Side-chain replacements in a minibinder directed at PurS

The target is the phosphoribosylformylglycinamidine synthase subunit PurS from the Terrabacteria group: MYRAEVFVTLKAVVNDPAGLTIRGGLHALGFESVKDVRAGKYLVITVDEPDEDHARARVEDMAHQLLANAVIEDFRVELRPEPALQSPSPARGGGQGGGGS

The starting design is an 89-residue minibinder: GPKKLEELKEILKKFAGDFENLDELMSEFKKIFKEAKSADDAIIKMYEKVSSFWAEGKISQSKVMKLEGGLNKAWMAGLIKEILELVNN

This is the structural model for those sequences.
């Protein structure tokens, strides 16, 4: 199991009226040093794939087919193992070597 | 033509539902199709128009995401290019 984070951002040449409005709101609140705001999409996708390379290929395919428009947007994928439950505490009688490490 | 624009509207309704400003948005898209220089130009301007509707308070941020999903569906199906070709013929 893999947890994919997909960051979808506007290409630089695409205007972002929502970002301009957010900047204006920040200026009105006193954050006058804000030079630019670019709004994007953040997607978290859990996939059942055998390894990281397969998971990446599948998620990038999803992005190419649906999650991002290649004319308007760029995307970046970060993968992590599904938040693994740690194994239960090492069993008491388990041989953690005091000198074997 | 008019049938393909209705097809676009139906895709957007499927993703975002029917809402007060949908007809206004479709009117803006029709203007974009008449003036766009290419399919790429058209889809850029359409995404920008959706963002401006949010900025003007006409639609929620959730509606933006749904409408962008519908626009991307229409783009992947070749509908945007098809409408542009029909408008320019």

All structures and outcomes described here are computed predictions, not experimental measurements. The site on the target centres on two loop regions, V14 to D16 and L66 to I72, bordered by a helix beginning at P17 and by the charged strand residues K41 and E73.

The starting binder meets this surface with helices 3 and 4. On helix 3, D40, I43, I44 and Y47 cover target V71 and I72, while E48, S51, S52, W54 and A55 lie along the target segment from V14 to I22. On helix 4, E68 pairs with target K41, N72 hydrogen-bonds to target L66 and N69, and W75 rests on target N69 and V71. Each step makes one replacement in the working design, meaning the best binder so far, and is judged against it.

The first step is A55E, which is predicted to bind worse than the starting design. Binder A55, on helix 3, sets its methyl group against target T21. The glutamate variant cannot be placed on the target with confidence, so its contacts are unknown. A longer, charged side chain may be hard to accommodate where the two helices meet. Alanine stays.

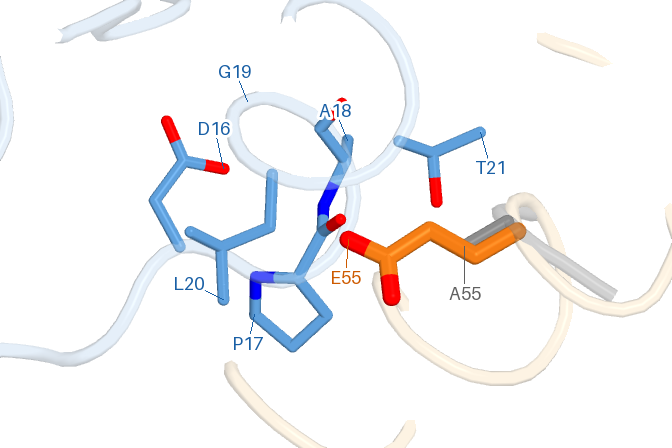
A55E, with the variant laid onto the earlier design's pose, showing the old side chain in gray, the new one in orange and target D16 to T21 in blue. Dashes in these pictures mark polar contacts in a single prediction; the text goes by what most predictions agree on, which may be fewer bonds.

The W75Y variant looks, in prediction, like a worse binder than the working design. Binder W75 spreads its indole over target N69 and V71, and with tyrosine there is no reliable model of the complex. Aromatic character alone seems insufficient, perhaps because a single ring covers less of this loop. The replacement is dropped.

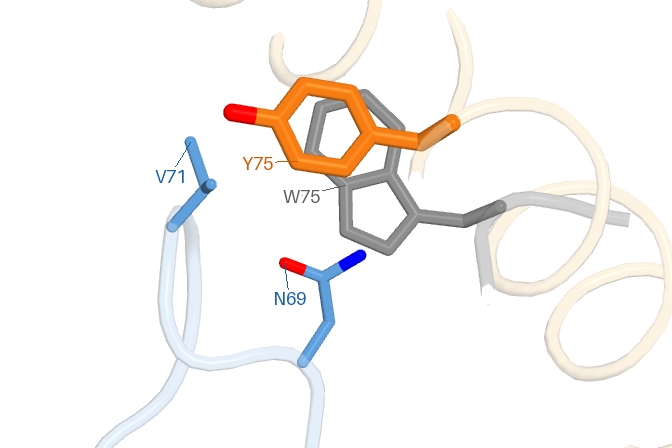
W75Y beside target N69 and V71.

When Y47D is introduced into the working design, predicted binding declines. The ring of binder Y47, on helix 3, lies against target I72, whereas the aspartate variant has no well-defined binding position. A likely reason is that a short carboxylate removes nonpolar cover from the isoleucine and puts a charge beside it. Tyrosine is retained.

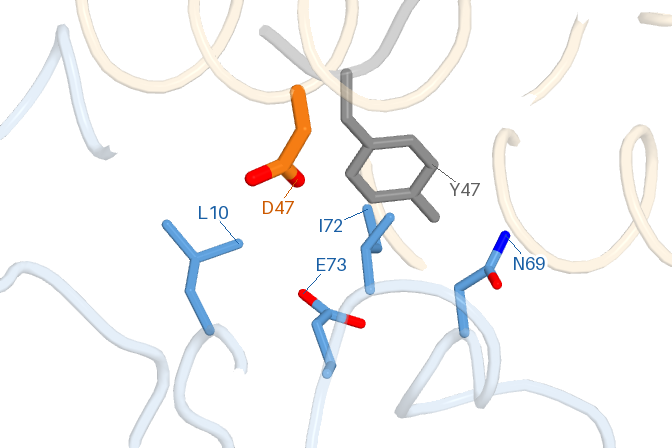
Y47D with target L10, N69, I72 and E73.

With the replacement M65I, the binder is expected to hold the target more strongly. Binder M65, on helix 4, has no consistent partner, but isoleucine sits against target K41. Its branched, less flexible side chain may offer a firmer surface to the lysine's hydrocarbon stem. Helix 3 adjusts too: binder E48 and S51 gain hydrogen bonds to target N15 and D16, respectively, binder A55 shifts from target T21 to P17, and binder W54 loses target I22. The benefit may therefore be partly indirect. M65I enters the working design.

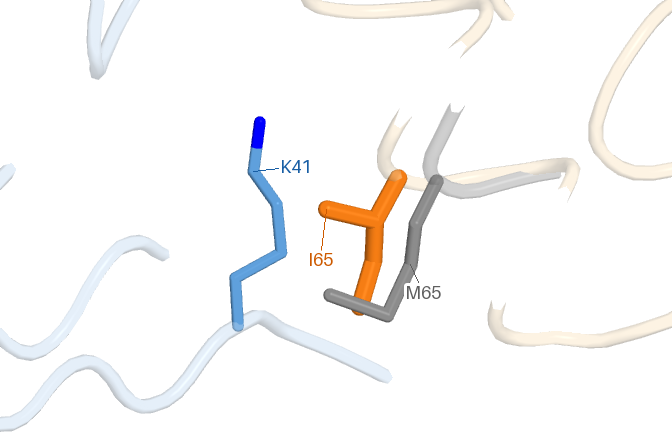
M65I next to target K41.

The next step is W54E, and the modelled consequence is impaired binding. In the working design, W54 on helix 3 covers target A18 and A39, while glutamate only grazes A18. These small nonpolar residues presumably suit a broad ring and offer nothing to a charge. Among other shifts, binder S51 loses its hydrogen bond to target D16, and binder N72 trades the backbone of target L66 for that of Q65. Tryptophan stays.

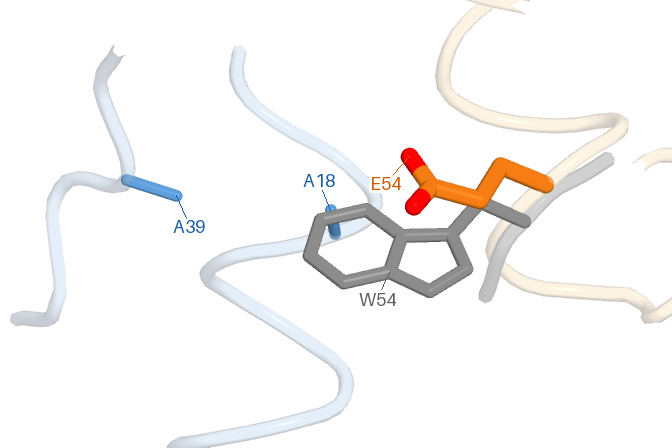
W54E with target A18 and A39.

Variant W75H is predicted to lower affinity sharply. Binder W75 rests on target V71 in the working design, and the histidine variant yields no trustworthy arrangement of the two chains. Histidine is smaller and more polar than tryptophan. Together with W75Y, this suggests that the valine is best covered by a large hydrophobic face, and W75 is kept.

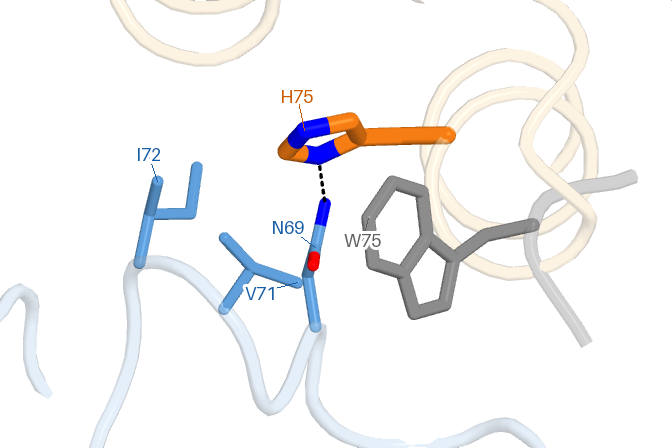
W75H beside target N69, V71 and I72.

Relative to the working design, Y47F is expected to bind about the same. Phenylalanine preserves the contact with target I72, so at this stage the ring appears to matter more than the hydroxyl, in keeping with the aspartate result. Nearby contacts rearrange without net benefit: binder W54 and A55 regain target I22 and T21, for example, while binder S51 loses its bond to target D16. The working design keeps Y47.

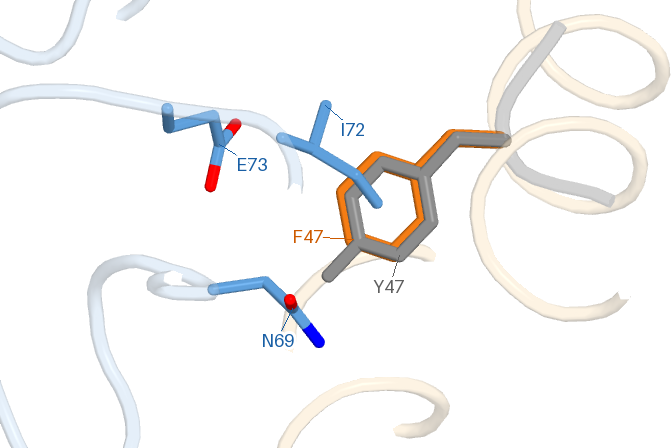
Y47F with target N69, I72 and E73.

The F15K variant is modelled as a far worse binder than the working design. Binder F15 lies on helix 1 and only brushes target L66, yet with lysine the complex can no longer be modelled with confidence. So light a contact does not explain so large a loss. The phenylalanine may support the binder's own helical core, or a charge may be poorly tolerated near the target leucine. F15 remains.

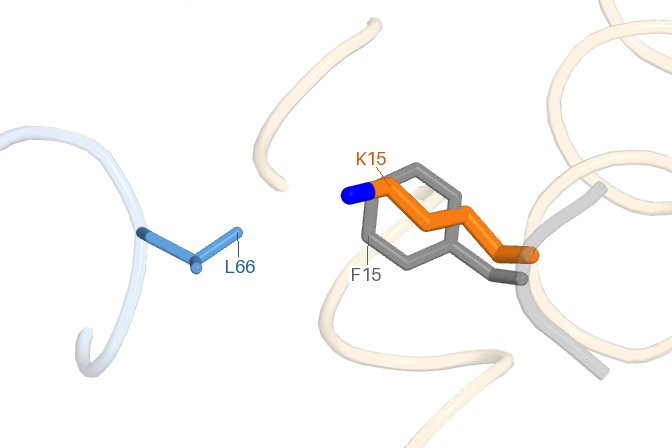
F15K near target L66.

When M76Y is introduced, predicted binding improves greatly. Binder M76, on helix 4, makes only glancing contact with target H64 and Q65. Tyrosine lies against both and forms hydrogen bonds to the backbone of target H64, A68 and A70. Its rigid ring apparently carries the hydroxyl to main-chain groups left available where the target helix gives way to a loop. Binder Y47 also gains contact with target N69 and E73, including a hydrogen bond to E73, while binder N72 loses a backbone bond to target A68. M76Y is carried forward.

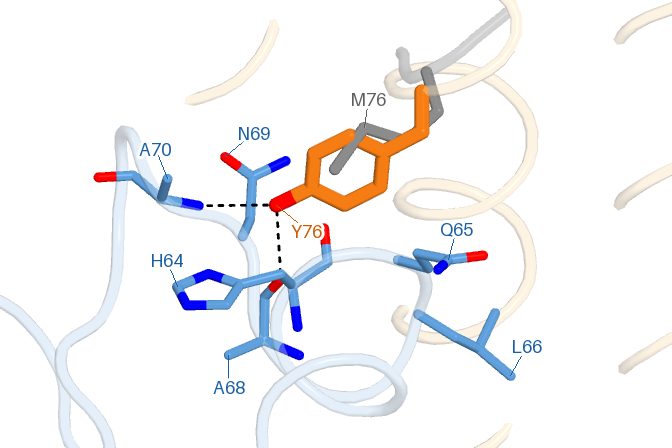
M76Y among target H64, Q65, L66, A68, N69 and A70.

Edited by G69L, the binder is expected to bind more strongly. With no side chain, binder G69 on helix 4 scarcely reaches target L66. Leucine meets both L66 and L67 of the target, plausibly filling a gap and shielding their nonpolar surfaces from water. It also favors a helix more than glycine does, which may contribute. Elsewhere, binder W54 picks up contact with target A39. G69L joins M65I and M76Y in the working design.

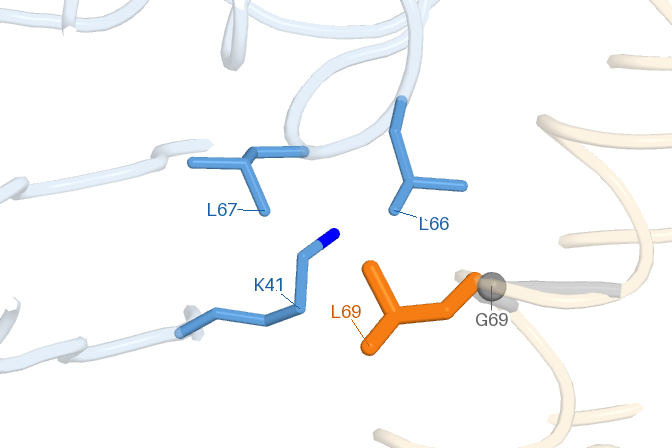
G69L with target K41, L66 and L67.

The binder is next changed by Y76T, and computed binding weakens. Binder Y76 lies on target H64 and Q65 and, in the current model, bonds to the backbone of target A68 and A70. Threonine makes only a backbone hydrogen bond to target Q65, and binder N72 loses its bond to target N69. A hydroxyl on so short a side chain seems unable to reach into the loop. Tyrosine stays.

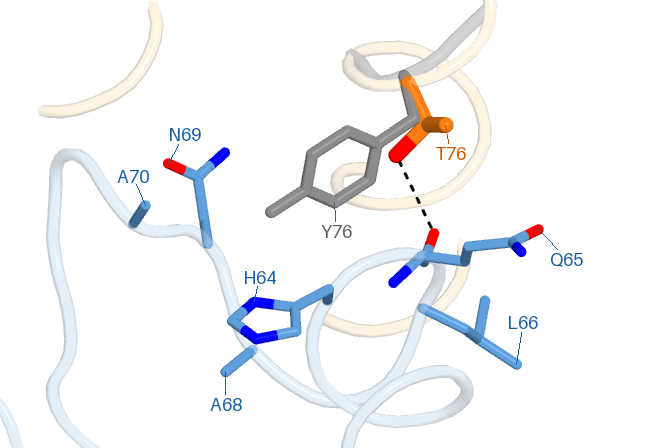
Y76T beside target H64 to L66 and A68 to A70.

Variant L69F is predicted to leave affinity roughly unchanged. Phenylalanine keeps the leucine's contacts with target L66 and L67 and extends to target K41 and L43. The wider reach brings no evident gain, which suggests that covering L66 and L67 already supplies most of what this position can offer. The working design retains leucine.

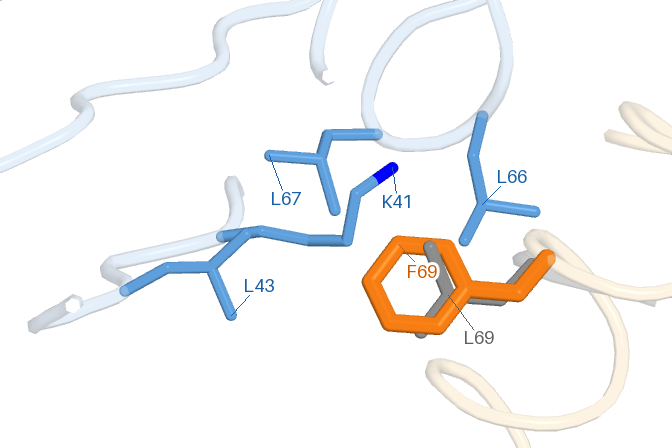
L69F with target K41, L43, L66 and L67.

Compared with the working design, Y76R is predicted to bind worse. Arginine still touches target Q65 but gives up the tyrosine's contact with target H64 and its backbone bonds to A68 and A70. Binder Y47 also loses its bond to target E73. New contacts from binder I44 to target V14 and from binder N72 to the target A68 backbone do not appear to compensate. Length and hydrogen-bond donors seem insufficient without the tyrosine's shape, and the replacement is set aside.

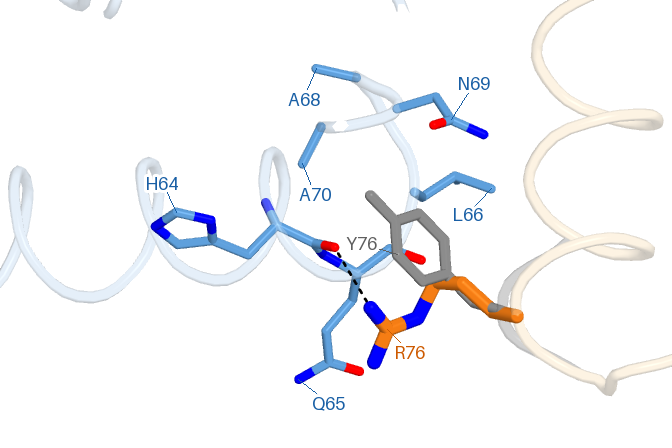
Y76R near target H64, Q65, A68 and A70.

The Y76M variant, which restores the starting residue, looks like a weaker binder in the predictions. Methionine leans on target Q65 alone and has no hydroxyl to offer the loop backbone. As with arginine, binder N72 gains a backbone bond to target A68 while binder Y47 loses its bond to target E73. The advantage of tyrosine thus persists with binder L69 in place, and Y76 is kept.

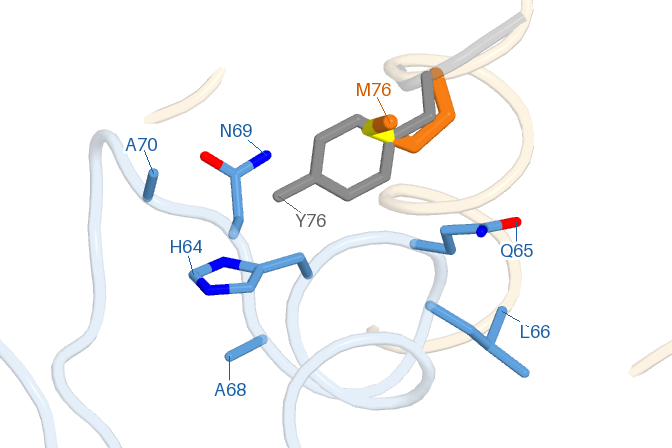
Y76M alongside target H64, Q65, A68 and A70.

When E68Y is introduced, modelled binding declines. Binder E68, on helix 4, forms a salt bridge with target K41 but also sits near the like charge of target E73. Tyrosine removes both interactions and makes only marginal contact with the lysine. Binder N72 loses its bond to target N69, although binder I44 gains contact with target V14. The salt bridge appears to be worth more than relief from the repulsion, so glutamate stays.

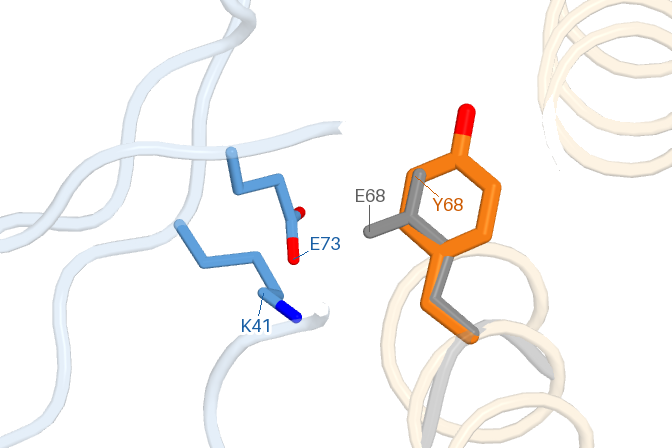
E68Y with target K41 and E73.

With S52L, the binder is expected to bind less strongly. Serine and leucine at this helix 3 position both rest against target P17, so the contacts do not account for the difference. The larger side chain may simply fit less well beside the rigid proline. S52 is retained.

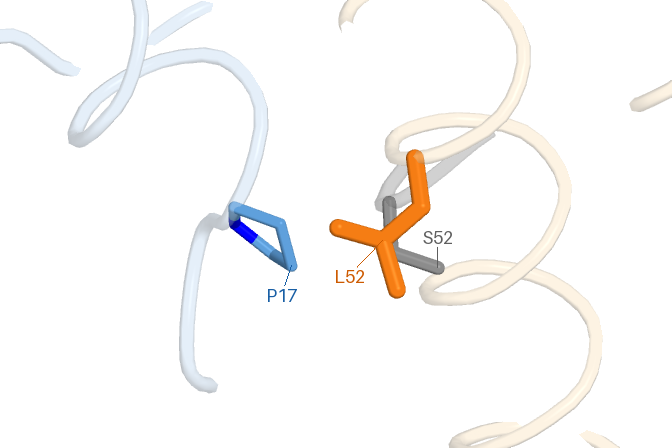
S52L next to target P17.

The replacement S51Y leads to a large predicted impairment of binding. Binder S51, on helix 3, touches target P17 and hydrogen-bonds to target D16 and the backbone of A18. Tyrosine contacts target L10, P17, A18 and A39 but makes neither bond. The start of this target helix seems to suit a small polar side chain at close range, and a broader contact surface does not make up for its loss. Serine stays.

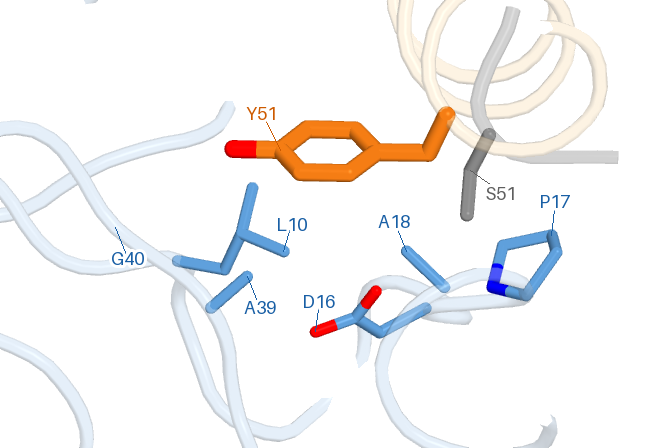
S51Y among target L10, D16, P17, A18, A39 and G40.

The best design overall is M65I/G69L/M76Y, which has a confidently modelled interface and is predicted to bind far better than the starting design. Its sequence is: GPKKLEELKEILKKFAGDFENLDELMSEFKKIFKEAKSADDAIIKMYEKVSSFWAEGKISQSKVIKLELGLNKAWYAGLIKEILELVNN

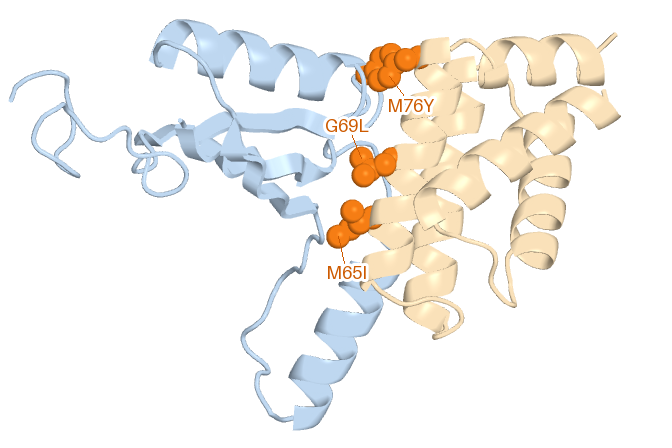
The whole final complex, with the target in pale blue, the binder in pale orange and the M65I/G69L/M76Y side chains as orange spheres.

Against PurS, the predictions favor a binder that covers the nonpolar residues of the target's L66 to I72 loop while hydrogen-bonding to its backbone. On binder helix 4, this means tyrosine at 76 to reach the main chain of target A68 and A70, leucine or phenylalanine at 69 over target L66 and L67, and tryptophan at 75 over target N69 and V71. Target K41 is best met by isoleucine at binder position 65 and glutamate at 68. Binder N72 adds hydrogen bonds to the loop, although no step tests it.

On binder helix 3, the predictions favor tyrosine or phenylalanine at 47 against target I72, tryptophan at 54 over target A18 and A39, and the small residues S51, S52 and A55 around target P17, with S51 supplying hydrogen bonds. Binder D40, I43, I44 and E48 complete this face but are likewise untested, and F15 on helix 1 is worth preserving despite its modest contact. The changes predicted to weaken the binder are acidic residues at 47, 54 or 55, lysine at 15, smaller rings at 75, bulky side chains at 51 or 52, tyrosine in place of the salt-bridging glutamate at 68, and threonine, arginine or methionine in place of the tyrosine at 76.